# Design review: an antibody Fv against a Flavobacterium lipocalin-like domain-containing protein

Target sequence: MKKIVIVFCILILTASCKSQNEDFTLIGKWKPIESTGSNGANKFTTKIEDGNEITFEKNNIVIDHLNNKGKYEFTGDSLHLVFDKEEFYYFCRTDKRNAKKMSLDPVNAEYQFICDEGCSTIYKKTE

Starting Fv: VH: QVQLVQSGAEVKKPGASVKVSCKAFGYTFTTYYIHWVRQAPGQGLEWVGWINPNSGDTNYAQKFQGRVTMTRDTSISTAYMELSRLRSDDTAVYYCARSYPLYDKFDIWGQGTMVTVSS VL: DIQMTQSPSSVSASVGDRVTIACRASESIGRYLNWYQQRPGKAPQLLIYAAYYRGSGVPSRFSGSGSGTDFTLTINSLQPEDFATYYCQQDESDPYTFGGGTKLEIK

Backbone model:
Amino acid sequence: MKKIVIVFCILILTASCKSQNEDFTLIGKWKPIESTGSNGANKFTTKIEDGNEITFEKNNIVIDHLNNKGKYEFTGDSLHLVFDKEEFYYFCRTDKRNAKKMSLDPVNAEYQFICDEGCSTIYKKTE
Amino acid sequence: QVQLVQSGAEVKKPGASVKVSCKAFGYTFTTYYIHWVRQAPGQGLEWVGWINPNSGDTNYAQKFQGRVTMTRDTSISTAYMELSRLRSDDTAVYYCARSYPLYDKFDIWGQGTMVTVSS
Amino acid sequence: DIQMTQSPSSVSASVGDRVTIACRASESIGRYLNWYQQRPGKAPQLLIYAAYYRGSGVPSRFSGSGSGTDFTLTINSLQPEDFATYYCQQDESDPYTFGGGTKLEIK
């Protein structure tokens, strides 16, 4: 089973994938469409109508919705974003049946979940 | 209330076929995958396959390829699993369960349908 | 196919005990692991997903941990309703295989 490897997409083009669906790649433009959370008693899911897009480019460049550039590392299912004054850590969940969706779940710098019952943002790839 | 309600128990002879139904209530049927999972008496759980009710796309465990067919009728929010050329080791409770895309966690299960295959 | 191995196959415990159940995947599955509880004669019920998150309505005495190949379900302060069979299941790729189960019995 292949995990998504993001060093250079060009290096992967000669290899390999055996999936009936497109293999996942983080490279591209992503729009948040849904979030989940809990108020301790209930889980809820909220649609996001005009969410802030994020773009991942080759050479580990990430671009936020305000056009600020940062760097990212994506290893297995662990995602680290570094902008000038802020760092973000996520658990990135993918679905082999749909390479155009992912979930980003906030974690701390040790990649430990910070929500007991789930706090996910679901993204759709737009480009 | 969200639930999945399955058809009743079946007794079949070897070589026959069985078709189990799974009717969805209380949610939008086409937005969740339907999985089929079976459990032989006294045994663990075995995944059979899934259907996407929106598209009709399916995927089956290799063990069942050529013997299982999963279908649905979206007008009545019902999924079906048909298993052909039955053998005695197909005797099991057959469950349907749903999952939302990105997660194949089965948050809602049907009550199960006992299928007994005996001479 | 990804094989899921549970241990122990059964465990005896008393109300109030802390019980730990292990699940091992034959290859790395990240945190694509779910836990289910099955009471006799009933369908399974979701307890934990993404190795860590509690399902809807699941008491806080249930917790999951692990990533990669080694996972643990912990039940703190067992209650009478917790005596059941527990299954892990990977959802990294189909076929979405289950562990063999762990039967938790009253001592």

The site combined charged and nonpolar surfaces. The heavy chain met target R93 and R97 and a patch formed by M102 and I122. The light chain also touched target R93, along with K96, F91, D105 and the loop from F113 to G118.

Numbering is sequential along each chain. All structures and binding effects described here were computed, and none was measured. Each mutant was built from, and compared with, the best design so far, called the incumbent.

## Light-chain contacts and their neighbours

The first mutant combined light-chain Y to R at positions 32, 49 and 52 with D to S at position 91. The set amounted to a large downgrade in predicted binding. The tyrosines had hydrogen-bonded to target T94, K43 and D116, respectively, and the aspartate had paired with target R93. No reliable complex emerged, but adding positive charge near target R93 and K43 plausibly hurt.

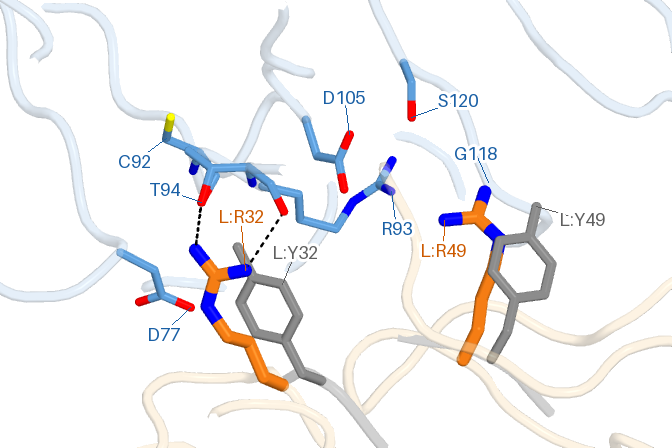
Light-chain Y to R at positions 32 and 49 is shown near target R93, T94 and D105, with old side chains gray, new ones orange and target residues blue. Only one of the repeated predictions is pictured each time, with dashes for its possible hydrogen bonds; the description keeps to bonds found in a majority of the models.

Light-chain S to Y at position 56 and E to Y at position 92 gave a predicted affinity gain, and both entered the incumbent. Position 56 only grazed target K43 before and after, while position 92 traded a salt bridge with target K96 for a glancing contact. These contacts did not explain the gain.

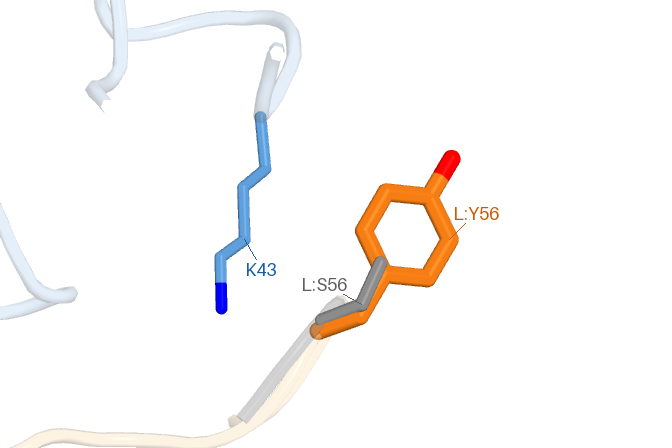
Light-chain S to Y at position 56 is shown beside target K43.

Introducing heavy-chain Y to F at position 33 with light-chain Y to K at position 52, Y to N at position 53 and Y to F at position 92 sharply decreased predicted affinity. Light-chain Y52 and Y53 had rested against target F113 and hydrogen-bonded to target D116 and D105, respectively. Losing those rings was a likely cause, though the mutant could not be placed reliably.

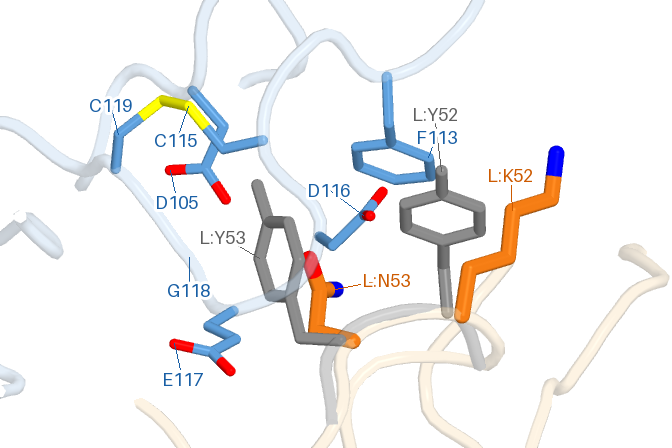
Light-chain Y to K at position 52 and Y to N at position 53 are overlaid on the earlier pose near target D105, F113 and D116.

## CDR-H3 and the surface around target R93

The binder bearing heavy-chain Y to F at position 103 and light-chain Y to R at position 32 was predicted to perform like the incumbent, which stayed. The phenylalanine lost a hydrogen bond to target D105 but still lay against R93 and now met S103. The arginine kept the tyrosine's contact with target R93 and its hydrogen bond to the T94 backbone, perhaps offsetting repulsion from R93.

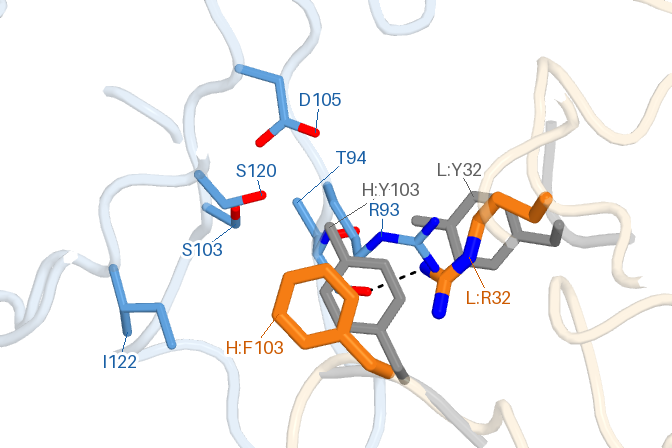
Heavy-chain Y to F at position 103 and light-chain Y to R at position 32 are shown with target R93, T94 and D105.

Heavy-chain L to Y at position 102, made alone, was a large downgrade in modelled binding. The leucine had nestled against target M102 and I122 while its backbone hydrogen-bonded to target R93 and D95. The mutant had no dependable pose; a larger, rigid side chain probably fitted this patch poorly.

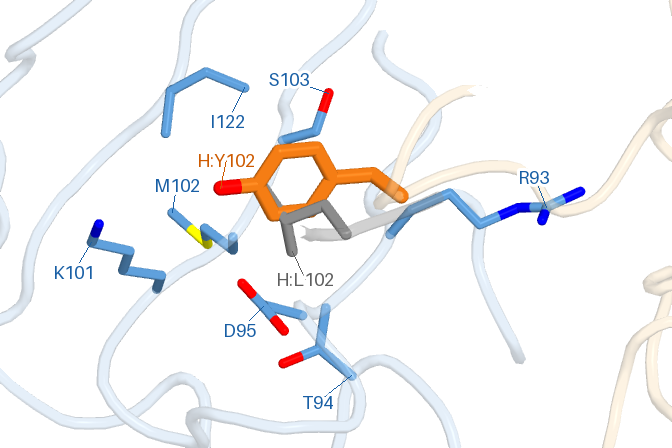
Heavy-chain L to Y at position 102 is shown among target D95, M102 and I122.

Heavy-chain L to F at position 102 and Y to R at position 103, with light-chain Y to W at position 53 and Y to T at position 92, gave a large predicted affinity loss. The new contacts were uncertain. Extra bulk against target M102 or F113 could have contributed, as could replacing the ring beside target R93 with a positive charge.

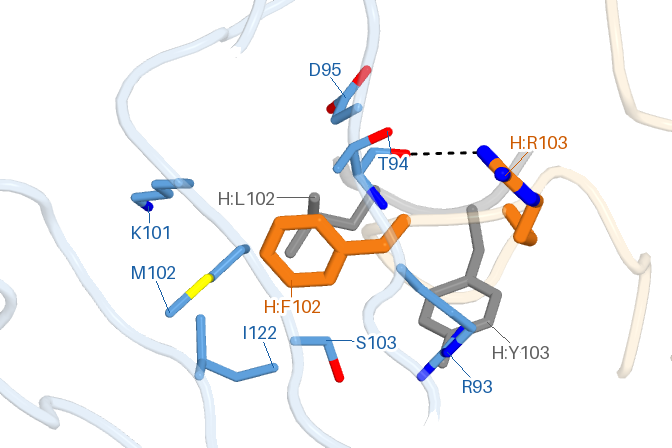
Heavy-chain L to F at position 102 and Y to R at position 103 are shown with target R93, M102 and I122.

Introducing heavy-chain Y to K at position 100 and D to Y at position 104, with light-chain A to D at position 50 and R to K at position 54, greatly decreased predicted affinity. Heavy-chain D104 had formed a salt bridge with target R97, and light-chain R54 with target D116. Disturbing these pairs may have mattered, but there was no trustworthy structure to check.

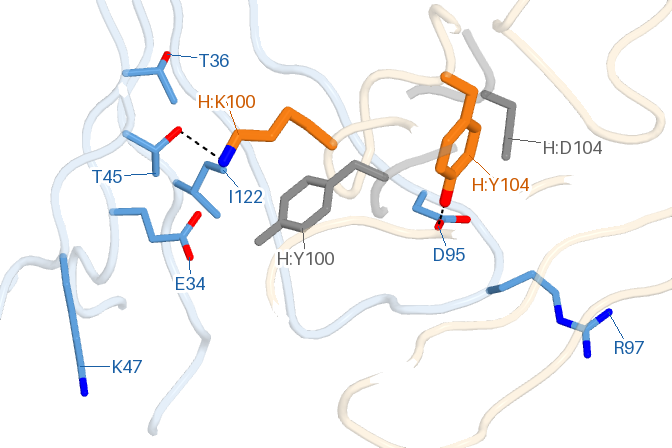
Heavy-chain Y to K at position 100 and D to Y at position 104 are shown near target E34, D95 and R97.

## Side chains facing target F113 and D105

The binder bearing light-chain R to F at position 31 fell far below the incumbent in predicted binding. The arginine had paired with target D77 and lain against target F91 and F113. Phenylalanine's placement was unresolved, but it could not supply the salt bridge, suggesting that charge mattered even among aromatic neighbours.

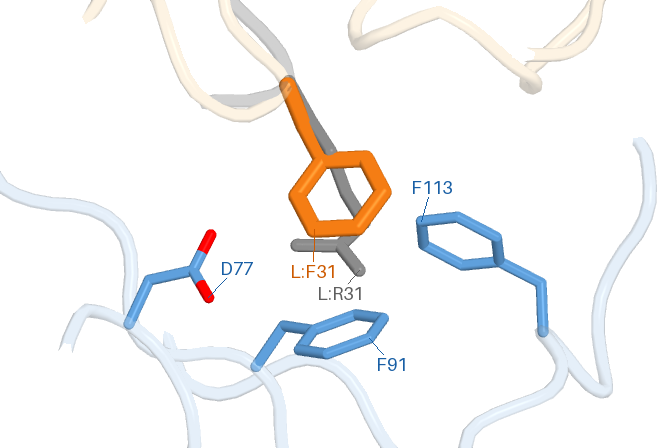
Light-chain R to F at position 31 is overlaid on the earlier pose beside target D77, F91 and F113.

Light-chain Y to T at position 53 was a severe downgrade in predicted binding. The tyrosine had hydrogen-bonded to target D105 while covering target F113, C115, E117 and G118. No convincing pose was found, and threonine was probably too short to do both jobs.

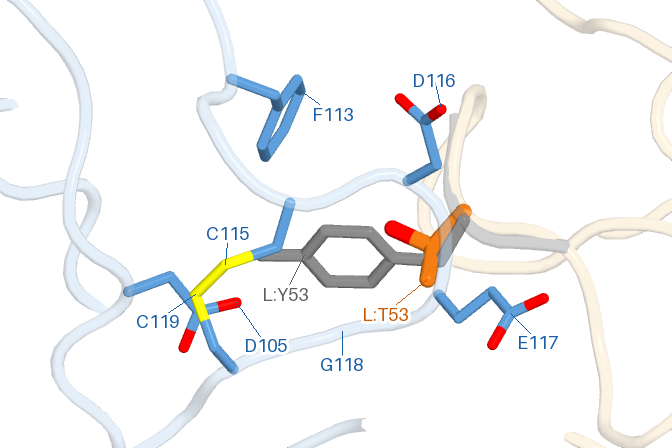
Light-chain Y to T at position 53 is overlaid on the earlier pose with target D105, F113 and C115 through C119.

Heavy-chain Y to N at position 103 led to a large predicted affinity loss and an uncertain pose. The tyrosine had leaned on target R93 and hydrogen-bonded to target D105. Since phenylalanine had been tolerated here in a paired substitution, the ring seemed more important than the hydroxyl.

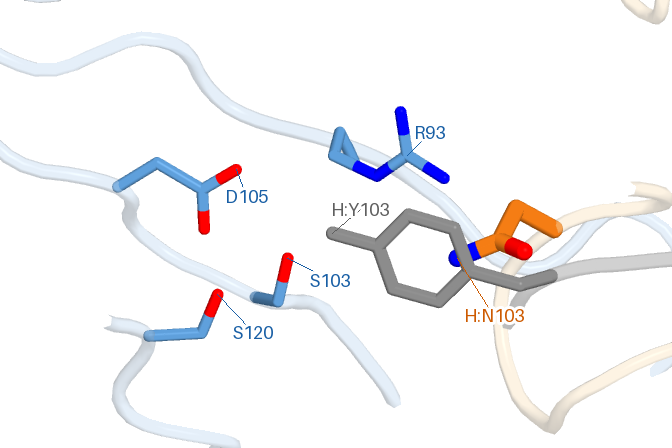
Heavy-chain Y to N at position 103 is shown with target R93, S103, D105 and S120.

## CDR-L1 and CDR-L2 against the target loops

Introducing light-chain G to L at position 30 increased predicted affinity, and this mutant became the incumbent. Glycine had made no consistent contact, whereas leucine reached target G76 and D77, probably adding useful packing. Elsewhere, target K96 gained a salt bridge with heavy-chain D104 and contacts with light-chain D91 and Y96, while heavy-chain L102 lost its backbone hydrogen bond to target D95.

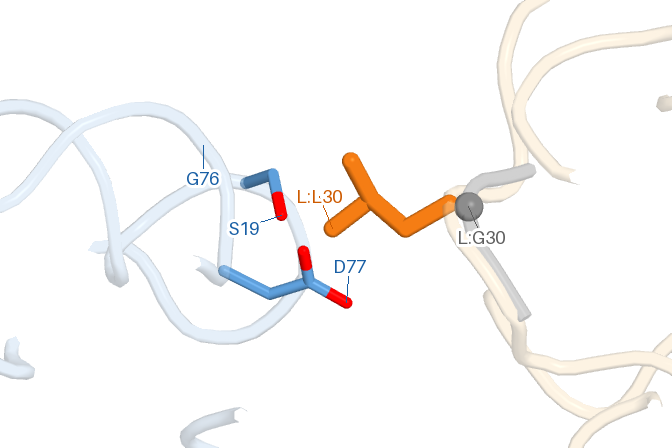
Light-chain G to L at position 30 is shown near target S19, G76 and D77.

The binder bearing light-chain Y to R at position 53 was predicted to underperform the incumbent by a wide margin. Arginine formed a salt bridge with target D105, bonded to the C119 backbone and still touched F113 and G118, but no longer covered C115 or E117. Light-chain R31 also lost contact with target F113, and light-chain Y49 and heavy-chain Y103 lost hydrogen bonds to target E117 and S120, respectively. Complementary charge apparently could not replace the tyrosine's fit.

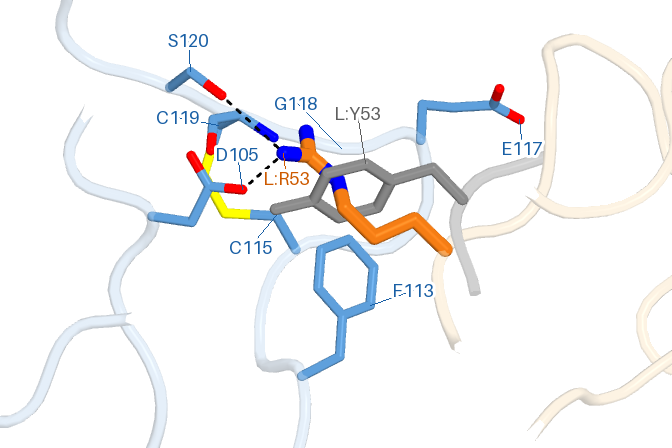
Light-chain Y to R at position 53 is shown with target D105, F113, C115 and E117.

## CDR-H3 and the light chain around target K96 and R97

Another mutant joined heavy-chain R to I at position 98 and D to R at position 104 with light-chain R to K at position 31 and Y to M at position 32. It represented a large downgrade in predicted binding, with no reliable pose. The aspartate had paired with target K96 and R97, making charge reversal a suspect, although disturbed light-chain packing against target F91, F113 and R93 could also have contributed.

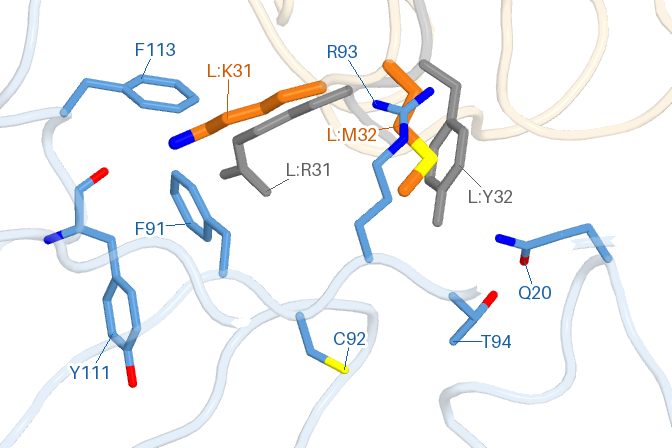
Light-chain R to K at position 31 and Y to M at position 32 are overlaid on the earlier pose near target F91, R93 and F113.

Heavy-chain Y to E at position 100, L to I at position 102 and D to E at position 104, with light-chain Y to F at position 96, produced a predicted affinity gain. All were carried forward. Position 100 lost its hydrogen bond to target E34. The isoleucine stayed against target M102 and I122, exchanging packing on T94 and K101 for R93. Heavy-chain E104 kept the salt bridges to target K96 and R97 despite nearing D95, and the phenylalanine still touched target K96. New contacts linked heavy-chain Y103 to target S103 and light-chain D94 to target R97. These may have helped, but no single substitution could be credited.

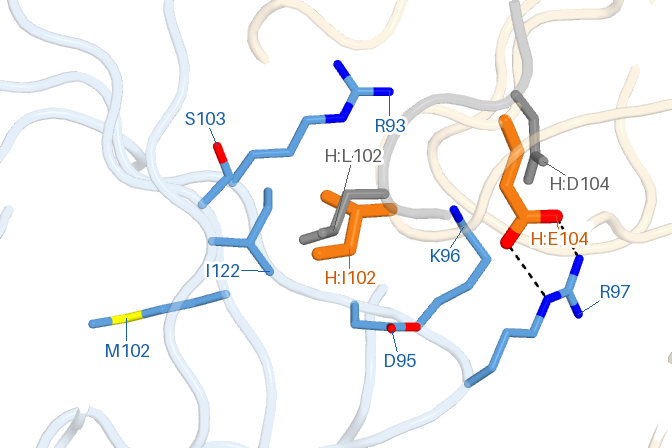
Heavy-chain L to I at position 102 and D to E at position 104 are shown with target K96, R97, M102 and I122.

Introducing heavy-chain I to V at position 102 with light-chain L to F at position 30, R to I at position 54 and F to R at position 96 sharply decreased predicted affinity. Position 30 kept its contacts, but valine no longer reached target M102 or I122, and position 54 lost its salt bridge to target D116. The new arginine sat near target R97, a like charge, and heavy-chain E104 lost its pairing with target K96. Any of these changes might have contributed.

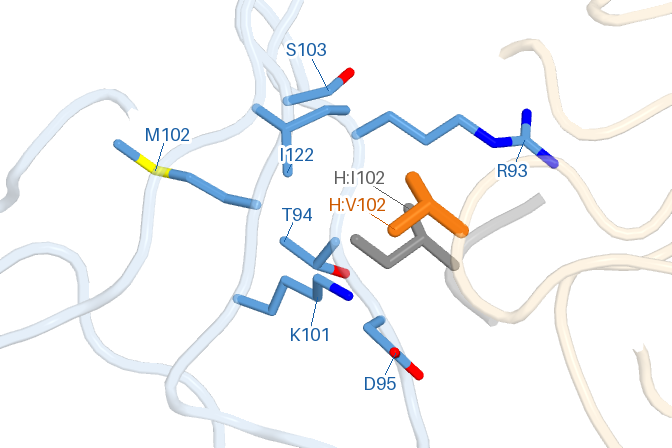
Heavy-chain I to V at position 102 is shown among target R93, D95, M102 and I122.

## The whole interface

The best design carried heavy-chain E100, I102 and E104 with light-chain L30, Y56, Y92 and F96. Its predicted binding was far better than the starting Fv's, and its interface was modelled with confidence.

Final Fv: VH: QVQLVQSGAEVKKPGASVKVSCKAFGYTFTTYYIHWVRQAPGQGLEWVGWINPNSGDTNYAQKFQGRVTMTRDTSISTAYMELSRLRSDDTAVYYCARSEPIYEKFDIWGQGTMVTVSS VL: DIQMTQSPSSVSASVGDRVTIACRASESILRYLNWYQQRPGKAPQLLIYAAYYRGYGVPSRFSGSGSGTDFTLTINSLQPEDFATYYCQQDYSDPFTFGGGTKLEIK

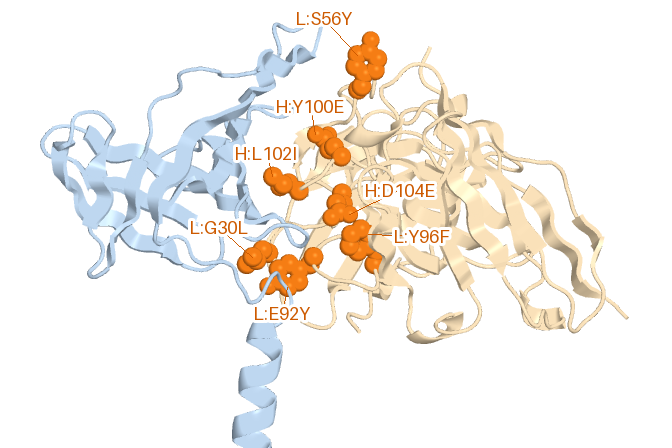
The final complex is shown with the target pale blue, the binder pale orange and side chains that differ from the start as orange spheres.

The predictions most clearly favored tyrosine at light-chain position 53 against target D105 and the F113 loop, arginine at light-chain position 31 beside target D77, and leucine over glycine at light-chain position 30. On the heavy chain, they favored leucine or isoleucine at position 102 to reach target M102 and I122, and an aromatic ring at position 103 against target R93.

Combined substitutions gave weaker support for an acid at heavy-chain position 104 facing target K96 and R97, and for keeping light-chain Y52 and R54 beside target D116. The predictions argued against aromatic bulk at heavy-chain position 102, against small polar replacements for the central tyrosines, and against trading light-chain Y53's packing for a salt bridge. Added positive charge near target K96 and R97 also appeared best avoided.